Client: A loop glutamine on my target, a grass-family chitinase, meets both chains of my antibody Fv.

The target is: MDGASKNYYCKDNMQWPCQPGKQYYGRGPLQISWNYNYGPAGMDIGFDGLRNPEKVAQDATVSFKTTLWFWMKNFGVNPGSNDLSC

The starting design is: VH: DVQLVESGGGLVQPGGSRKLSCSASGFTFSRNVMHWVRQAPEKGLEWVAYIYINPSIKYYADTVKGRFTISRDDPKNTLFLQMTSLRSEDTAMYYCVRASLLAGNLIMDFWGQGTTLTVSS VL: DIVMTQATSSVPVTPGESVSISCRSSKSVLFTDDINLLYWFLQRPGQSPQLLIYRASDRYSGVPDRFSGSGSGTAFTLTISRLEAEDVGVYYCMQDEEGPLTFGAGTKLELK

A model of the two together, with the target as the first chain:
């Protein structure tokens, strides 16, 4: 992915601490980026987004679920969707 | 109903050890970040430690690093704080605190009743 | 460490009045865009703390609308309109933008 050349995607903080040796560049269909998106996406979906961000590109189920999570977070409540609070 | 019940406090001597427990119910414990926060008598609140849903991700206040260990037993819905080399300044009410994910942020939205630790000769 | 300062330690109050409590941080707690990682808690006498406000201005579920938070960056205010007797206790601000998590020393509201 063209946006993956640097670790610009780490804004370290108390809630979603960047993990050593891990980079949070854009992955998946919506190019999920940043520790503060990988962390909460992982927590909501059920994988460790901080220590295993690569799963977003490597696991089809994780990739699909993170795309849905990111869509719900950025584009709002969807009538008829499950109770995913974003 | 969400419940957090701390136990294991009491009187200990300086240099001693103690393990606090927090029993959780009413929510999916394994999907929540957990904290310990303490309050010395007639004093304010001091954060002690937290532990993520991946139990190997842990962080501590500088005042307790090397002496305290936070851990969780997710099948038993239990949070722990193992304390060693206790000092008089560790005397406090210790609260078990849940941090829930809301709109992309972890918020400390539920606190237990606390358990009191007294470190005194 | 980010130092959270609540300059006023105690405020005598009367039910029905409006009161404001200040909190300042030694460093900005603005994380991204308009997100301030600043929280307000109330500890009523003999009780555990309870969350009132997160993100500086968002009321937690079940918190009455007489509680409102404002401010950004390093300066924050909690305002209680039409104060009720059950609102007495100690109010703490907290930040978790930067570790360690730190609390203000608290501002006690007590009935005159």
């Amino acid at each position: 992915m063209d946006g993956a050349s640097k670790n610009y995607y780490c804004k370290d903080n108390m809630q979603w601490p960047c993990q050593p040796g891990k980079q949070y560049y854009g992955r998946g269909p919506l190019q999920i980026s940043w520790n503060y998106n990988y962390g909460p996406a992982g927590m909501d979906i059920g994988f460790d987004g901080l220590r295993n961000p690569e799963k977003v590109a490597q696991d089809a189920t994780v990739s699909f679920k993170t795309t849905l999570w990111f869509w719900m977070k950025n584009f709002g409540v969807n009538p008829g969707s499950n109770d995913l609070s974003c | 109903d969400v419940q957090l019940v701390e136990s294991g406090g009491g009187l200990v001597q300086p240099g001693g050890s103690r393990k606090l427990s927090c029993s959780a119910s009413g929510f999916t414990f394994s999907r929540n970040v957990m904290h310990w926060v303490r309050q010395a008598p007639e004093k304010g609140l001091e954060w002690v430690a937290y532990i993520y849903i991946n139990p190997s991700i842990k962080y501590y206040a500088d005042t307790v690093k090397g002496r305290f260990t936070i851990s969780r037993d997710d099948p038993k819905n239990t949070l722990f704080l193992q304390m060693t080399s206790l000092r008089s300044e560790d005397t406090a009410m210790y609260y078990c605190v849940r941090a829930s994910l809301l709109a992309g942020n972890l918020i400390m939205d539920f606190w237990g009743q606390g358990t009191t630790l007294t470190v005194s000769s | 460490d980010i130092v959270m300062t609540q300059a006023t330690s105690s405020v005598p109050v009367t039910p029905g009045e409006s009161v404001s409590i200040s909190c300042r941080s030694s460093k900005s707690v603005l994380f991204t865009d308009d997100i301030n990682l600043l929280y307000w808690f109330l500890q009523r006498p003999g009780q555990s703390p309870q969350l009132l406000i997160y993100r500086a201005s968002d009321r937690y579920s079940g918190v009455p609308d007489r509680f409102s938070g404002s401010g950004s960056g390093t300066a924050f205010t909690l305002t209680i309109s039409r104060l009720e007797a059950e609102d007495v206790g100690v109010y703490y601000c907290m930040q978790d933008e930067e570790g360690p998590l730190t609390f203000g020393a608290g501002t006690k509201l007590e009935l005159k």

Consultant: That is Q15, between M14 and W16. Every structure and binding effect here is predicted, with no binder made or tested. HC and LC mark heavy- and light-chain residues, numbered sequentially along each chain; unmarked residues are the target's. The baseline is the best design so far.

Client: Should I expect N to V at HC position 54 and G to D at HC 104 to leave binding intact, or change it?

Consultant: Leave it intact, by prediction, so the baseline stays. HC V54 still touches D48 but cannot hydrogen-bond to it. HC D104 trades a backbone bond to W16 for a salt bridge with K73. Gains and losses may cancel.

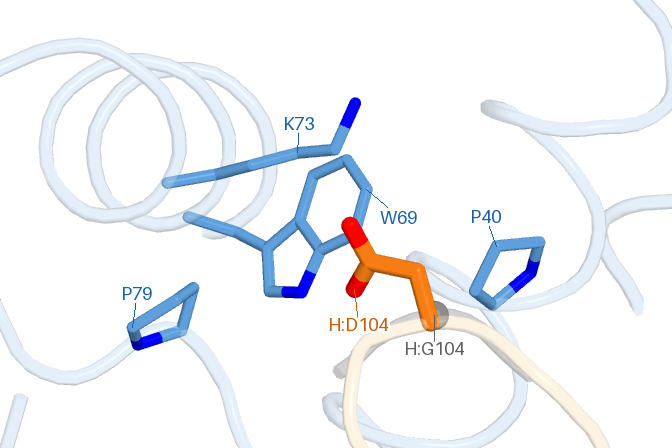
G to D at HC 104, with the old residue gray, the new orange, and target P40, W69, K73 and P79 blue. Dashes in these pictures mark polar contacts in a single prediction; the description keeps to bonds found in a majority of the models.

Client: Is N to S at HC 54, G to F at HC 104 and D to E at LC 33 an improvement or a regression?

Consultant: A predicted improvement, and the new baseline. HC S54 keeps the D48 hydrogen bond. HC F104 loses the W16 bond but lies against W69 and K73, while the longer LC E33 reaches K73 for a salt bridge. Any of these could contribute.

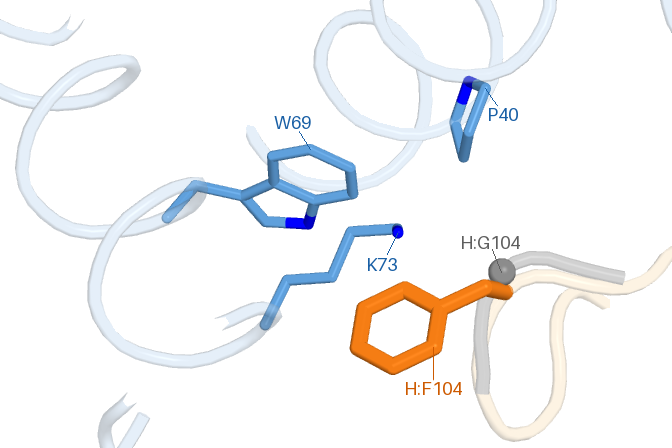
G to F at HC 104, with target P40, W69 and K73.

Client: Predict how I to L at HC 57, F to Y at HC 104 and N to H at HC 105 affect complex formation.

Consultant: It should be unaffected, so none is kept. HC L57 loses L50 and R51 and only grazes Q19. Either ring at HC 104 covers W69 and K73, and HC 105 stays marginal to Q15.

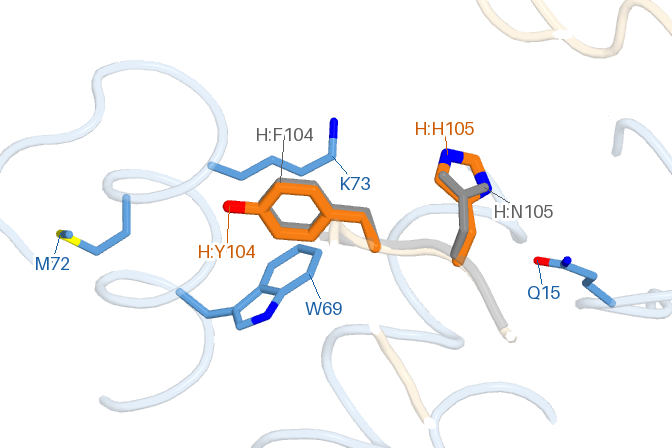
F to Y at HC 104 and N to H at HC 105, with target Q15, W69, M72 and K73.

Client: Would S to Y at HC 54, Y to I at LC 39 and D to L at LC 96 change binding?

Consultant: Predicted binding holds level, and the baseline stands. HC Y54 rests on D48 and R51 without the D48 hydrogen bond. Both LC positions lose their bonds to Q15, though LC L96 still touches it. New packing may compensate.

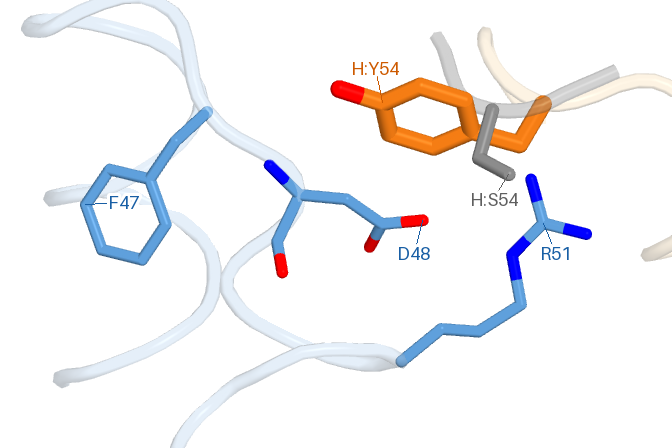
S to Y at HC 54, with target F47, D48 and R51.

Client: Is Y to H at HC 52, I to S at HC 53 and A to Y at HC 103 a step forward or back?

Consultant: Forward in predicted binding, and all are kept. HC H52 stays on W16, gives up M43 and L50, and bonds to the backbone of Q15 instead of G39. HC S53 eases off M43, while HC Y103 skims P40, W69 and K73. Backbone bonds return between HC Y50 and M14, and HC F104 and W16, so the target loop may sit better.

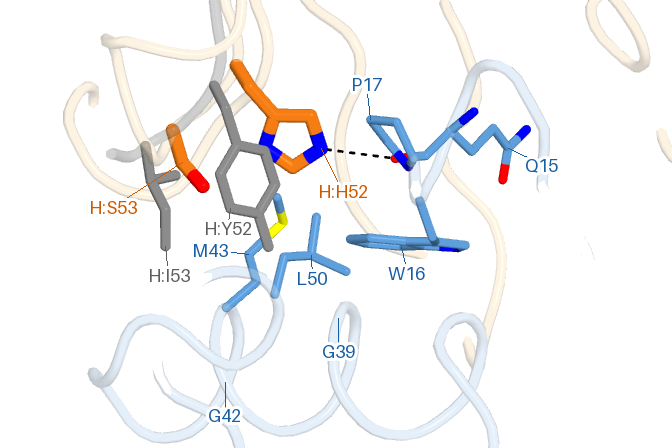
Y to H at HC 52 and I to S at HC 53, with target Q15, W16, G39, M43 and L50.

Client: What happens to complex formation with S to N at HC 56, T to G at LC 32 and D to P at LC 96?

Consultant: It is predicted to be strongly disfavoured, so the variant is dropped. In the baseline, HC S56 bonds to R51, LC T32 touches Y36 and LC D96 bonds to Q15. The variant has no reliable placement, so loop distortion by proline is only a guess.

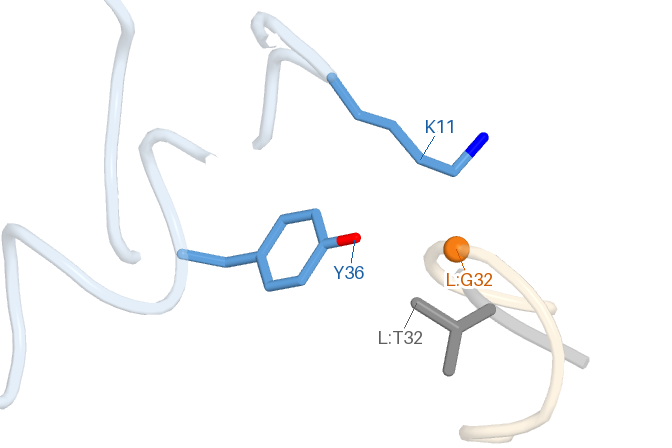
T to G at LC 32, overlaid on the baseline's pose, with target K11 and Y36.

Client: Do S to M at HC 53 and L to F at LC 101 preserve binding or alter it?

Consultant: They alter predicted binding, much for the worse, and are discarded. HC M53 presses more closely on M43, and LC F101 meets M14 as leucine did. The contacts don't explain the drop, though crowding is possible.

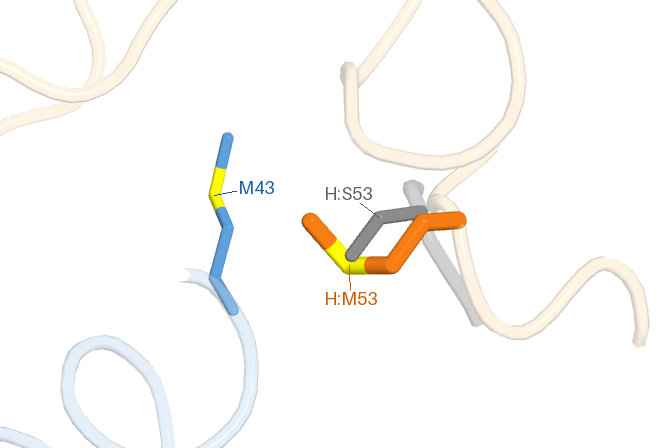
S to M at HC 53, with target M43.

Client: Is F to W at LC 31 with E to S at LC 97 an improvement or a regression?

Consultant: Neither; it is modelled on par and not kept. LC W31 still covers K11, N13 and Y36 but loses the K11 hydrogen bond. LC 97 only brushes N13 and M14 either way.

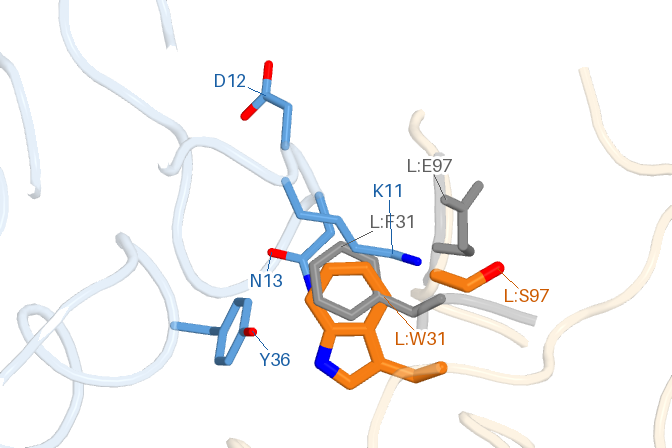
F to W at LC 31 and E to S at LC 97, with target K11, D12, N13 and Y36.

Client: Predict complex formation with F to Y at LC 31 and E to Y at LC 98.

Consultant: It is predicted to be favoured, making this the baseline. LC Y31 keeps the ring contacts and hydrogen-bonds to N13 and the K11 backbone, plausibly suiting this polar edge. LC 98 still only grazes M14, but removing its charge may matter too.

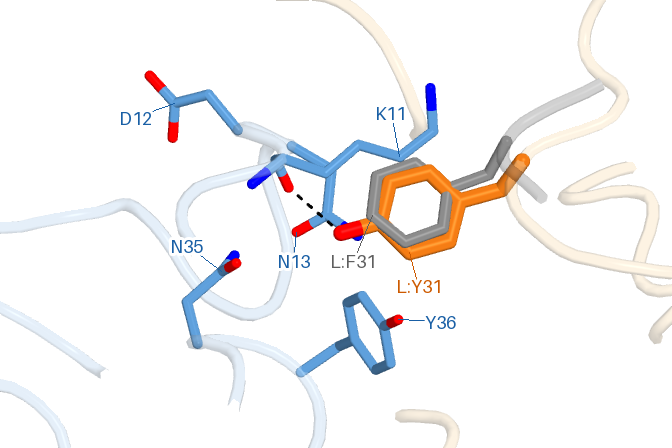
F to Y at LC 31, with target K11, D12, N13, N35 and Y36.

Client: Should D to V at LC 96 and Y to E at LC 98 leave binding intact, or change it?

Consultant: Expect a large change for the worse; the baseline stays. Valine cannot make the side-chain bond from LC D96 to Q15, and LC 98 regains a charge where it bordered M14. No dependable structure emerges to show which matters.

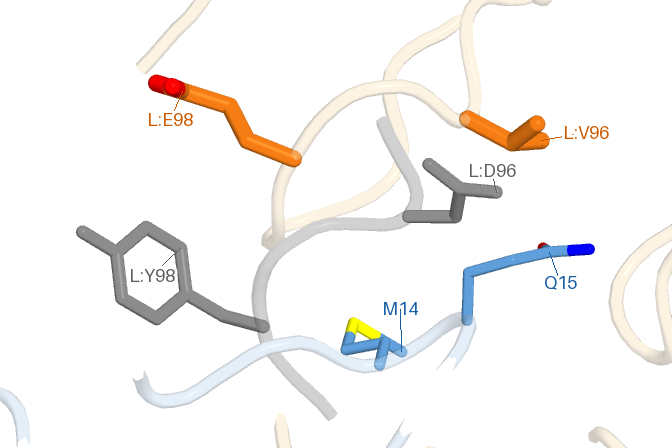
D to V at LC 96 and Y to E at LC 98, with target M14 and Q15.

Client: Is T to S at LC 32 with D to V at LC 96 better or worse than the baseline?

Consultant: Neither, by prediction, so it isn't adopted. LC S32 loses Y36 and scarcely reaches K11, while LC V96 touches Q15 without bonding. Valine is tolerated here, which casts suspicion on LC E98 in the previous variant.

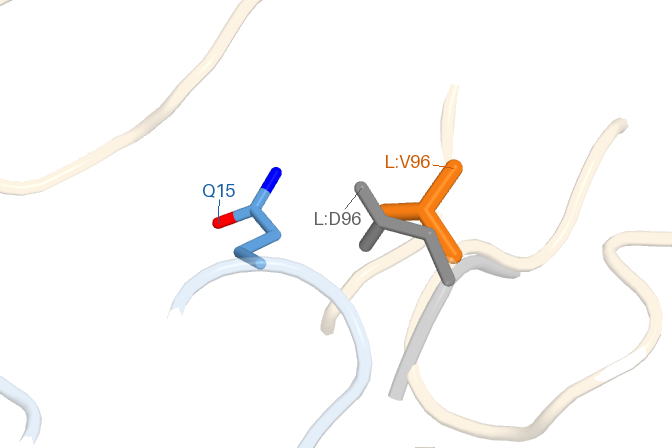
D to V at LC 96, with target Q15.

Client: How does the complex fare with T to S at LC 32, D to N at LC 58 and D to V at LC 96?

Consultant: Its formation is predicted to be strongly disfavoured, and nothing carries forward. Only LC N58 distinguishes this from the previous variant, yet LC D58 has no steady target contact. With no trustworthy pose, the cause is unexplained.

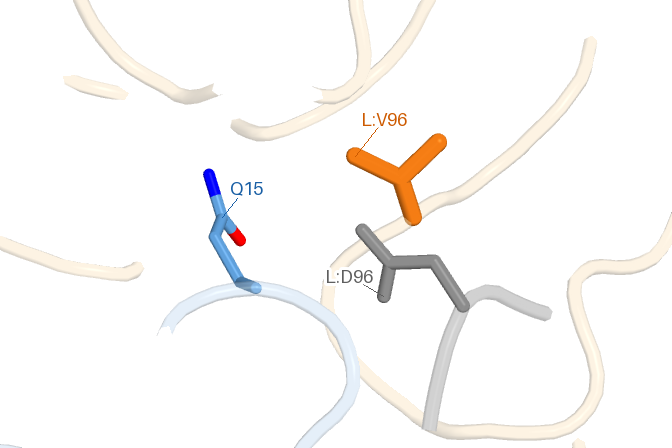
D to V at LC 96, beside target Q15.

Client: Would T to S at LC 32, D to V at LC 96 and Y to E at LC 98 shift binding?

Consultant: Yes, sharply downward in the prediction, so the baseline holds. Adding LC E98 to the tolerated pair leaves no credible pose, which the faint M14 contact of LC Y98 doesn't explain. Context seems to matter, since earlier designs tolerate LC E98, even alongside LC L96.

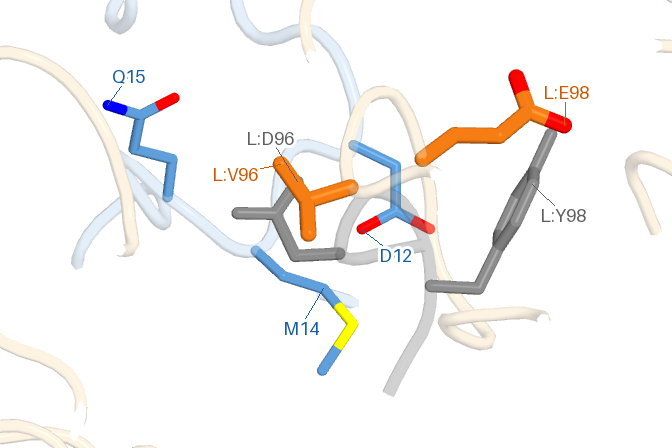
D to V at LC 96 and Y to E at LC 98, with target D12, M14 and Q15.

Client: Is N to A at HC 105 with Y to S at LC 39 a gain or a regression?

Consultant: A large predicted regression, and it is set aside. HC 105 remains peripheral to Q15, LC S39 loses the Q15 bond, and HC F104 leaves W69. The LC I39 variant loses that bond without harm, so these smaller side chains may instead undersupport the HC loop.

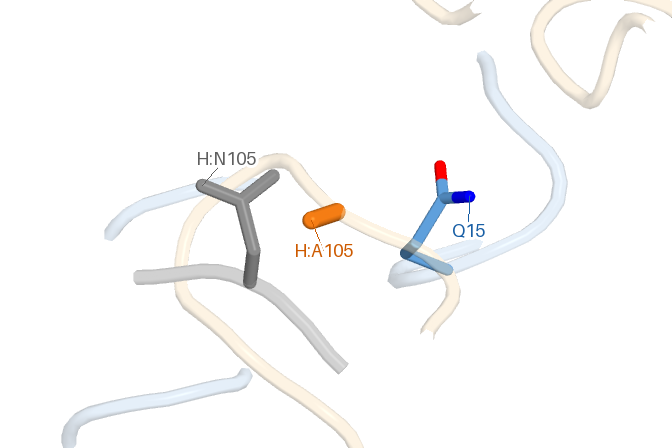
N to A at HC 105, with target Q15.

Client: Predict the effect of R to M at HC 31, Y to H at HC 103 and T to M at LC 32.

Consultant: Complex formation is expected to be unaffected, leaving the baseline in place. HC M31 loses the bond to the D44 backbone and HC H103 leaves N78, while LC M32 adds W34 to K11 and Y36, perhaps offsetting them.

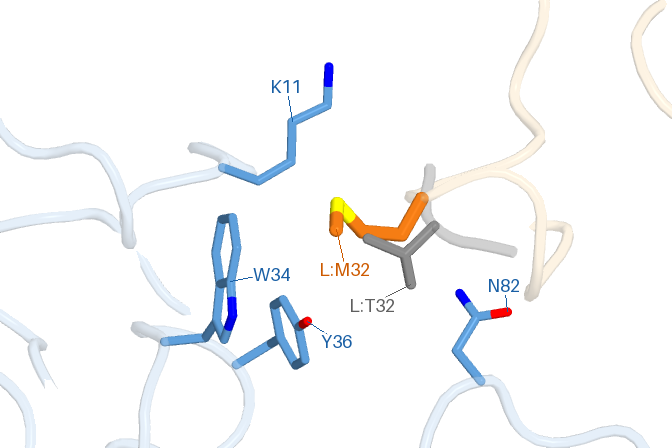
T to M at LC 32, with target K11, W34, Y36 and N82.

Client: Which design is best overall?

Consultant: This one: VH: DVQLVESGGGLVQPGGSRKLSCSASGFTFSRNVMHWVRQAPEKGLEWVAYIHSSPSIKYYADTVKGRFTISRDDPKNTLFLQMTSLRSEDTAMYYCVRASLLYFNLIMDFWGQGTTLTVSS VL: DIVMTQATSSVPVTPGESVSISCRSSKSVLYTEDINLLYWFLQRPGQSPQLLIYRASDRYSGVPDRFSGSGSGTAFTLTISRLEAEDVGVYYCMQDEYGPLTFGAGTKLELK

It carries HC H52, HC S53, HC S54, HC Y103, HC F104, LC Y31, LC E33 and LC Y98. Its predicted binding is far better than the start's, with a confidently modelled interface.

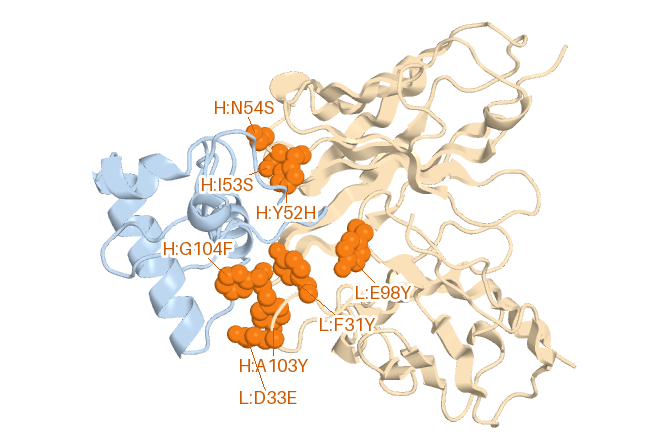
The final complex, with the target pale blue, the binder pale orange and mutated side chains as orange spheres.

Client: What does this target want from a binder?

Consultant: The predictions favour enclosing its M14 to W16 loop. HC W47, HC Y50, HC Y59 and LC L101 surround M14, and leucines at HC 101 and HC 106 span W16 and M43. HC H52, LC Y39, LC D96 and the HC L106 backbone hydrogen-bond to Q15, though the LC bonds are sometimes dispensable.

Around that core, they favour an aromatic at HC 104 against W69 and K73, tyrosine at LC 31 by K11 and N13, and small polar residues at HC 54 and HC 56 facing D48 and R51.

They disfavour enlarging HC 53 and LC 101 together, shrinking HC 105 and LC 39 together, and combining LC P96 with LC G32 and HC N56. They also advise against LC E98 or LC N58 alongside LC V96. These warnings apply to combinations, since no mutation appears alone.